Scientist: The starting design is a 74-residue minibinder against a periplasmic heavy metal sensor from Pseudomonadota.

Target: MKPWIKKTLMGIFGASIAVGGLTACSSSNHHHRGPMSAEKMAEVRGKVVERVSSKLDLNEAQKAKLNVLADKMEAQRTAFVGKTADPRAEMQAIVAGEKFDRARAQTLLDEKTRAVQTSSPEVINALADFYDSLNPEQQHKVRELMQRRKGWMARG

Starting binder: GSDPFDTFFLYYSFYYALVVDDDDDDDEVFASIDRRMGPAARLREAFRRAANNGNDDEAILLALQYMSLLAQAF

How does it sit?

Colleague: The structures and effects here are computed predictions, so real binding may differ. The binder's first helix lays Phe14, Tyr15 and Leu18 against hydrophobic target residues, including Val48, Leu127 and Val142. An acidic loop meets the target's Lys47 and Arg149, and the second helix reaches its Trp152. On the third helix, Ile60, Leu61 and Leu64 cover a patch around target Met91 and Leu109.

Scientist: Binder Tyr16 touches target Arg149 and hydrogen-bonds to Trp152, while binder Val19 contacts target Val48 and Arg51. Would Tyr16→Gln/Val19→Tyr strengthen the grip?

Colleague: No, the predicted grip is far weaker. The mutant cannot be placed reliably, so its contacts are unknown. Losing one aromatic ring and crowding in another could both contribute.

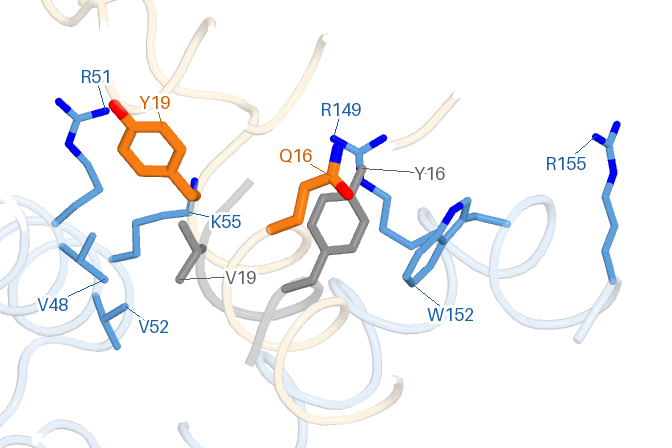
Tyr16→Gln/Val19→Tyr near target Val48, Arg51, Arg149 and Trp152, with old side chains gray, new ones orange and target residues blue. Here and below, any dashes link polar atoms that lie close in one sampled model; the text goes by what most predictions agree on, which may be fewer bonds.

Scientist: Binder Ala41 touches target Trp152, and binder Ala71 meets target Phe80 and Arg77. Tell me if Ala41→Arg/Ala71→Leu compromises binding.

Colleague: It doesn't; predicted binding strengthens, and this becomes the current lead. Leu71 rests against target Gln76 and Phe80, while Arg41 finds no stable partner. Leucine may fill space that alanine leaves empty, though the two mutations aren't separated.

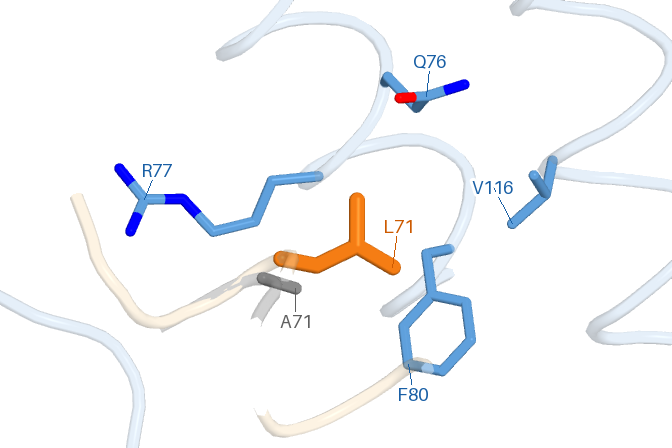
Ala71→Leu beside target Gln76, Arg77, Phe80 and Val116.

Scientist: Binder Glu58 lies against target Trp4. Does Glu58→Ala bind better or worse than the current lead?

Colleague: Neither, it's predicted to be about the same, so it isn't kept. Alanine still touches that tryptophan, suggesting the carboxylate adds little.

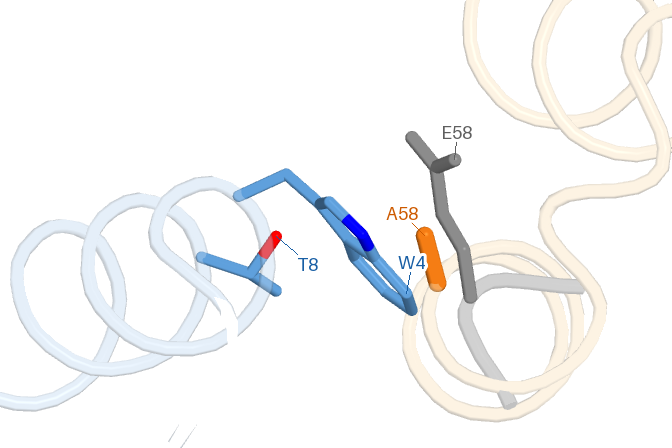
Glu58→Ala beside target Trp4 and Thr8.

Scientist: Binder Asp25 forms a salt bridge with target Arg51, and binder Leu71 touches target Gln76 and Phe80. Should I expect Asp25→Lys/Leu71→Gln to boost binding?

Colleague: No, expect a decline. Lys25 loses the bridge, and Gln71 keeps target Phe80 but trades Gln76 for a backbone hydrogen bond to Arg77. Both the charge reversal and a polar group beside an aromatic ring could be costly.

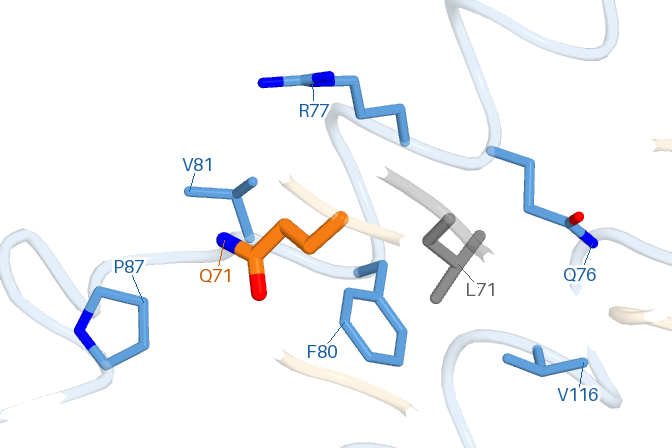
Leu71→Gln among target Gln76, Arg77 and Phe80.

Scientist: Binder Phe9 rests on target Met153, while binder Arg41 has no lasting contact. Classify Phe9→Arg/Arg41→Met as affinity-enhancing, affinity-reducing or neutral.

Colleague: Affinity-reducing, by prediction. Arg9 hydrogen-bonds to the backbone of target Met153, and binder Met41 reaches target Trp152. These gains may not repay the loss of phenylalanine's hydrophobic packing.

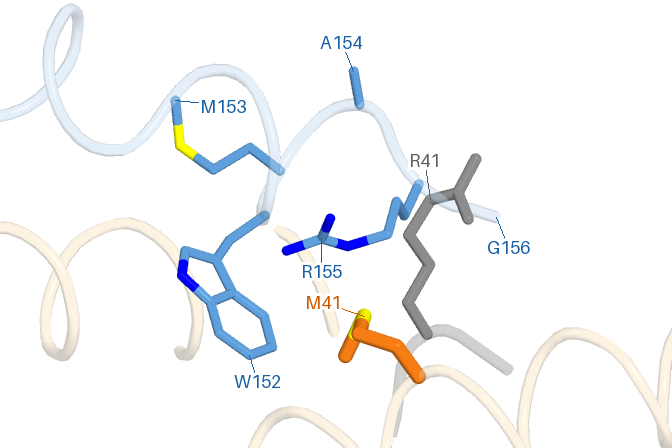
Arg41→Met near target Trp152, Met153 and Arg155.

Scientist: Binder Gly38 only grazes target Trp152. Would Gly38→Asn strengthen the grip?

Colleague: Yes, it strengthens modelled binding and joins the current lead. Asn38 hydrogen-bonds to that tryptophan, and binder Arg41 now touches target Arg155. This single mutation earns the credit, probably because its amide supplies a polar partner where glycine has no side chain.

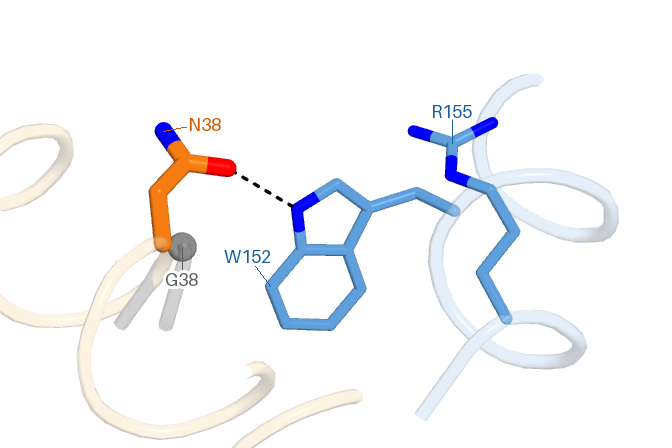
Gly38→Asn beside target Trp152 and Arg155.

Scientist: Binder Pro4 touches target Thr113 and Gln117, and binder Gln65 touches target Met91. Tell me if Pro4→His/Gln65→Lys compromises binding.

Colleague: No, predicted binding is intact, and the current lead stays. His4 adds a hydrogen bond to target Gln117, and Lys65 reaches target Ile12 and Phe13. The extra contacts bring no evident benefit, perhaps because polar groups must shed water to make them.

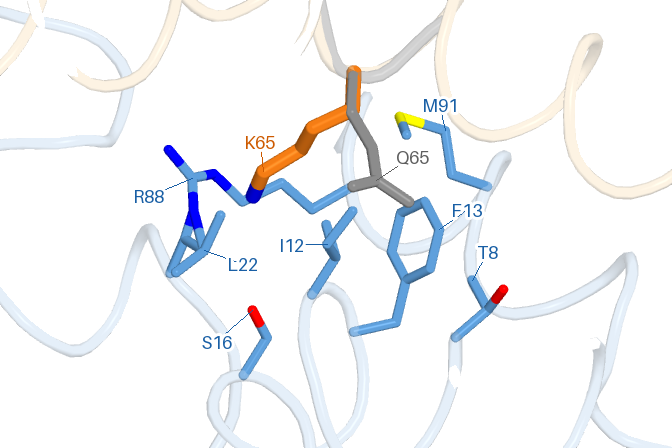
Gln65→Lys near target Ile12, Phe13 and Met91.

Scientist: Binder Tyr16 lies against target Trp152, and binder Ile60 against target Ala105 and Leu109. Does Tyr16→Ile/Ile60→Val bind better or worse?

Colleague: Much worse; computed binding drops sharply. Both smaller residues keep their partners, but binder Asn38 loses its hydrogen bond and binder Leu61 leaves target Ile94. Trimming these side chains may loosen the surrounding fit.

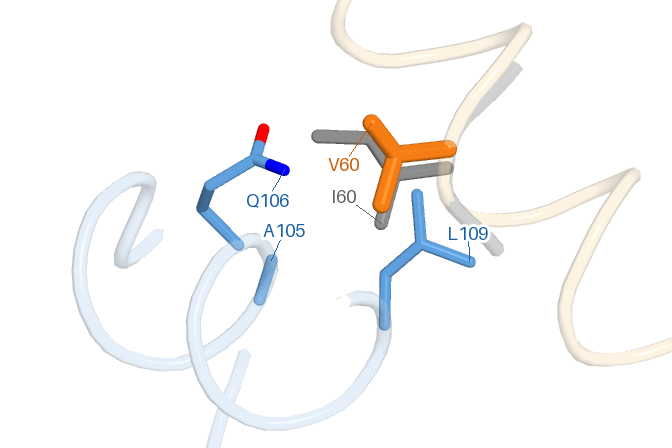
Ile60→Val beside target Ala105, Gln106 and Leu109.

Scientist: Binder Leu43 contacts target Phe13. Should I expect a boost from Leu43→Met?

Colleague: No, expect essentially no change, so leucine stays. Met43 has no consistent target contact, while binder Phe9 picks up target Gly156. The contact with target Phe13 seems dispensable.

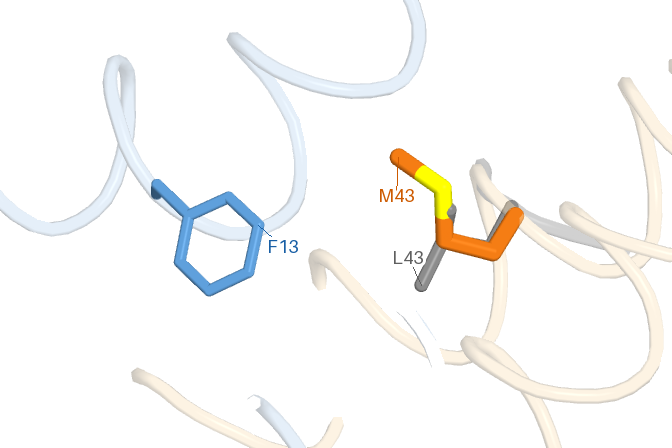
Leu43→Met with target Phe13.

Scientist: Binder Phe14 sits among target Leu127, Val142 and Met146, and binder Tyr15 among target Val48, Leu69 and Met73. How would you classify Phe14→Leu/Tyr15→Phe?

Colleague: As affinity-reducing in the prediction. Leu14 no longer reaches target Val142, although Phe15 keeps its neighbours and adds target Leu66. Leucine may underfill the pocket, but the missing tyrosine hydroxyl could matter too.

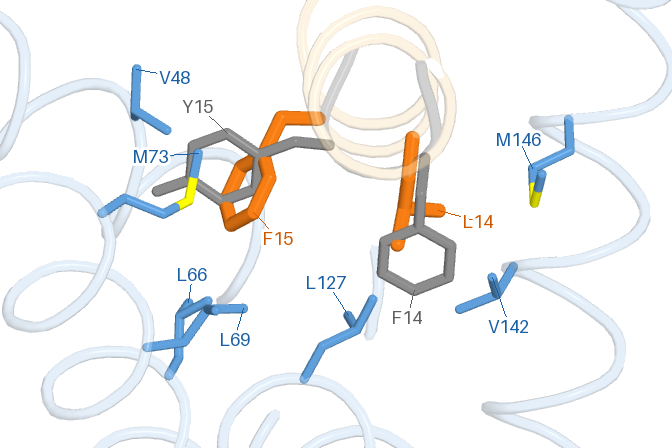
Phe14→Leu/Tyr15→Phe among target Val48, Leu66, Leu127 and Val142.

Scientist: Binder Leu43 touches target Phe13, and binder Leu71 touches target Gln76 and Phe80. Would Leu43→Tyr/Leu71→Phe tighten the grip?

Colleague: No, the modelled grip weakens greatly. Phe71 adds target Arg77 and Val116, but Tyr43 has no settled partner. Binder Ser68 leaves target Phe80, and binder Asn38 loses its hydrogen bond. The bulkier rings may shift the helices out of position.

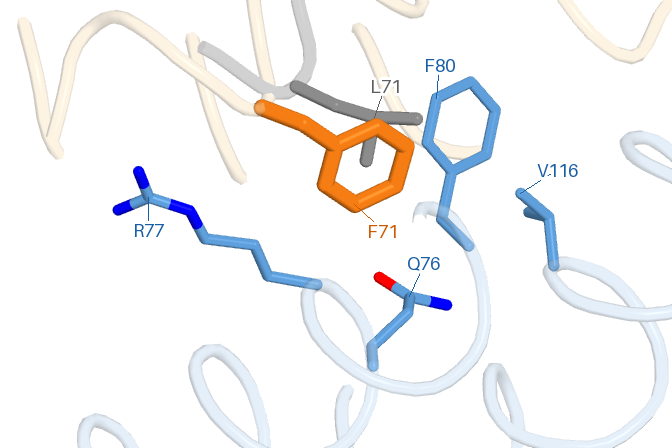
Leu71→Phe among target Gln76, Arg77, Phe80 and Val116.

Scientist: Binder Asp27 pairs with target Lys47, and binder Leu43 again meets target Phe13. Tell me if Asp27→Met/Leu43→Ile compromises binding.

Colleague: Yes, predicted binding is badly compromised. Neither new residue holds a target contact, and both the salt bridge and binder Asn38's hydrogen bond disappear. Since methionine at 43 gives up its contact harmlessly, I suspect the lost charge or isoleucine's branching next to the helix backbone.

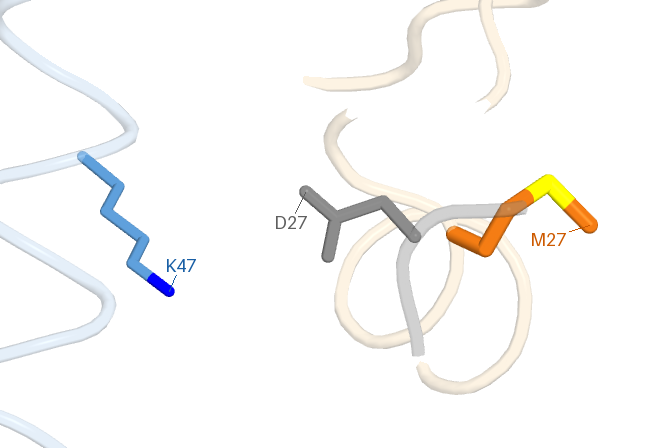
Asp27→Met with target Lys47.

Scientist: Binder Pro4 touches target Thr113 and Gln117. Binder Tyr11 hydrogen-bonds to target Gln76 and Ser120 and lies against Val123 and Ile124. If I order Pro4→Val/Tyr11→Ile, should it bind better or worse?

Colleague: Better; predicted binding improves, and both mutations enter the current lead. Val4 keeps target Gln117 and Ile11 keeps target Ile124, while binder Tyr12 takes over the hydrogen bond to target Gln76. A compact hydrophobe may suit position 11 once a neighbour meets that polar need, though valine could also contribute.

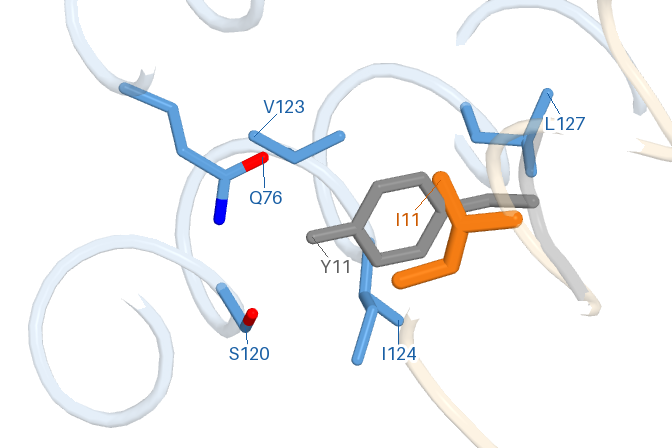
Tyr11→Ile near target Gln76, Ser120, Val123 and Ile124.

Scientist: Binder Ile60 contacts target Ala105 and Leu109, while binder Phe74 only brushes target Val44, Val48, Met73 and Arg77. Should I expect Ile60→Val/Phe74→His to boost binding?

Colleague: No, expect a steep decline. Val60 keeps its partners, but His74 makes no stable contact. Binder Tyr12 loses its hydrogen bond, and binder Tyr15 leaves target Val48 and Leu69. Phe74 may brace the first helix, but Ile60→Val also features in an earlier large drop, so either could be responsible.

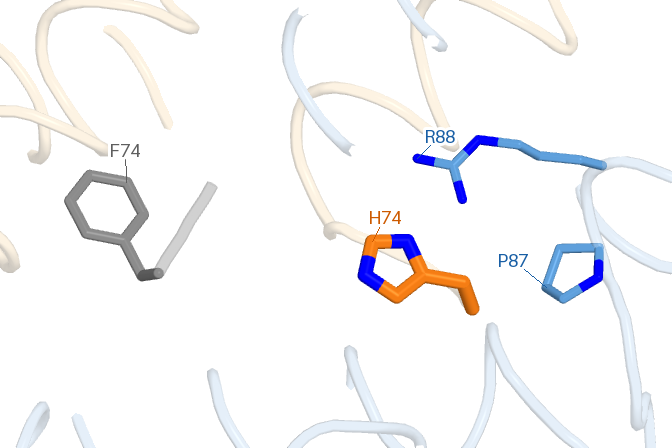
Phe74→His near target Pro87 and Arg88, with the old binder overlaid on the new pose.

Scientist: Binder Glu45 touches target Gly156, and binder Leu64 touches target Met91, Leu108, Leu109 and Lys112. Is Glu45→Ile/Leu64→Pro affinity-enhancing, affinity-reducing or neutral?

Colleague: Neutral as modelled, and it isn't carried forward. Ile45 meets target Arg155, and Pro64 retains only the two leucines. Proline usually disrupts a helix, so this is surprising. New contacts from binder Phe5 to target Leu109 and Lys112 may compensate.

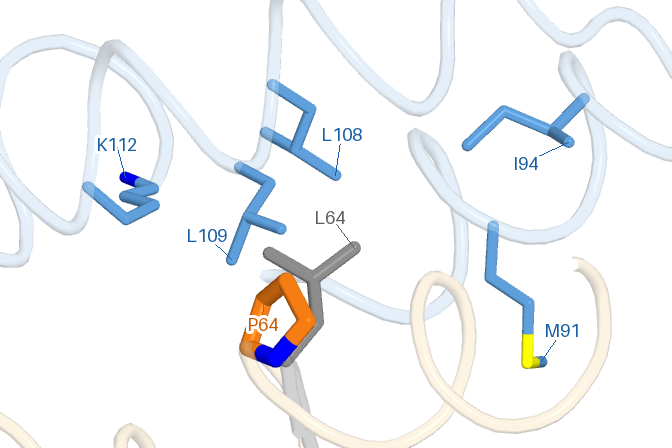
Leu64→Pro among target Met91, Leu108, Leu109 and Lys112.

Scientist: Binder Phe8 rests on target Val116, and binder Glu58 on target Trp4. Would Phe8→Ala/Glu58→Ala strengthen the grip?

Colleague: Yes, predicted binding strengthens, making this the current lead. Ala58 keeps its contact and Ala8 has no steady one, but binder Val4 and Met67 now reach target Val116. Glu58→Ala alone is neutral in an earlier lead, which suggests that removing the ring lets neighbours settle closer.

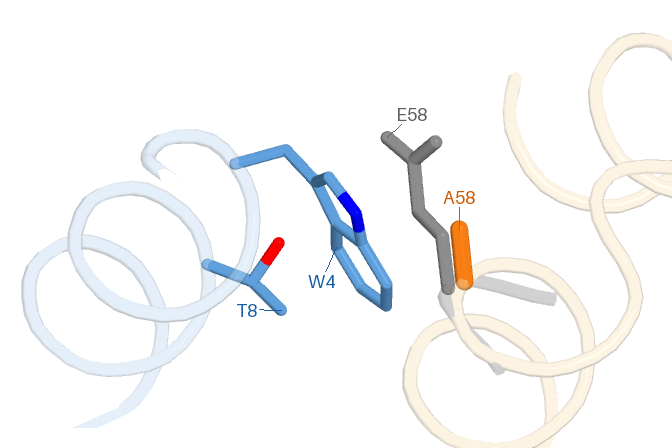
Glu58→Ala next to target Trp4 and Thr8.

Scientist: Which design comes out best overall?

Colleague: That mutant, which is predicted to bind far better than the start. It carries Pro4→Val/Phe8→Ala/Tyr11→Ile/Gly38→Asn/Ala41→Arg/Glu58→Ala/Ala71→Leu.

Its sequence: GSDVFDTAFLIYSFYYALVVDDDDDDDEVFASIDRRMNPARRLREAFRRAANNGNDDAAILLALQYMSLLLQAF

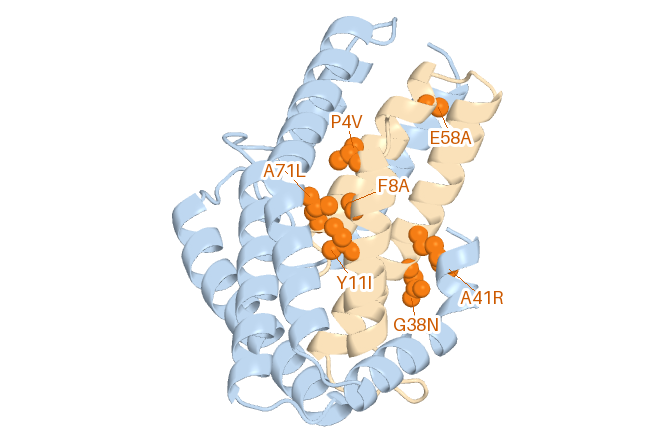
The whole final complex, with the target pale blue, the binder pale orange and side chains that differ from the start as orange spheres.

Scientist: What does this target want from a binder?

Colleague: The predictions favor broad hydrophobic packing, with aromatics at binder positions 9, 14, 15 and 16, isoleucine at 60 and phenylalanine at 74. Around target Val116, Ile124 and Phe80, they favor fit over bulk: valine at binder position 4, alanine at 8, isoleucine at 11 and leucine at 71. They also favor aspartates at 25 and 27, facing target Arg51 and Lys47. The clearest single gain is binder Asn38, hydrogen-bonded to target Trp152.

They argue against removing those loop charges, shrinking positions 14, 16 and 60, or putting rings at 43 and 71 together. Most of those lessons come from paired mutations, so individual roles remain inferences. Extra contacts alone don't ensure better predicted binding, so look for side chains that fit while letting their neighbours keep hold of the target.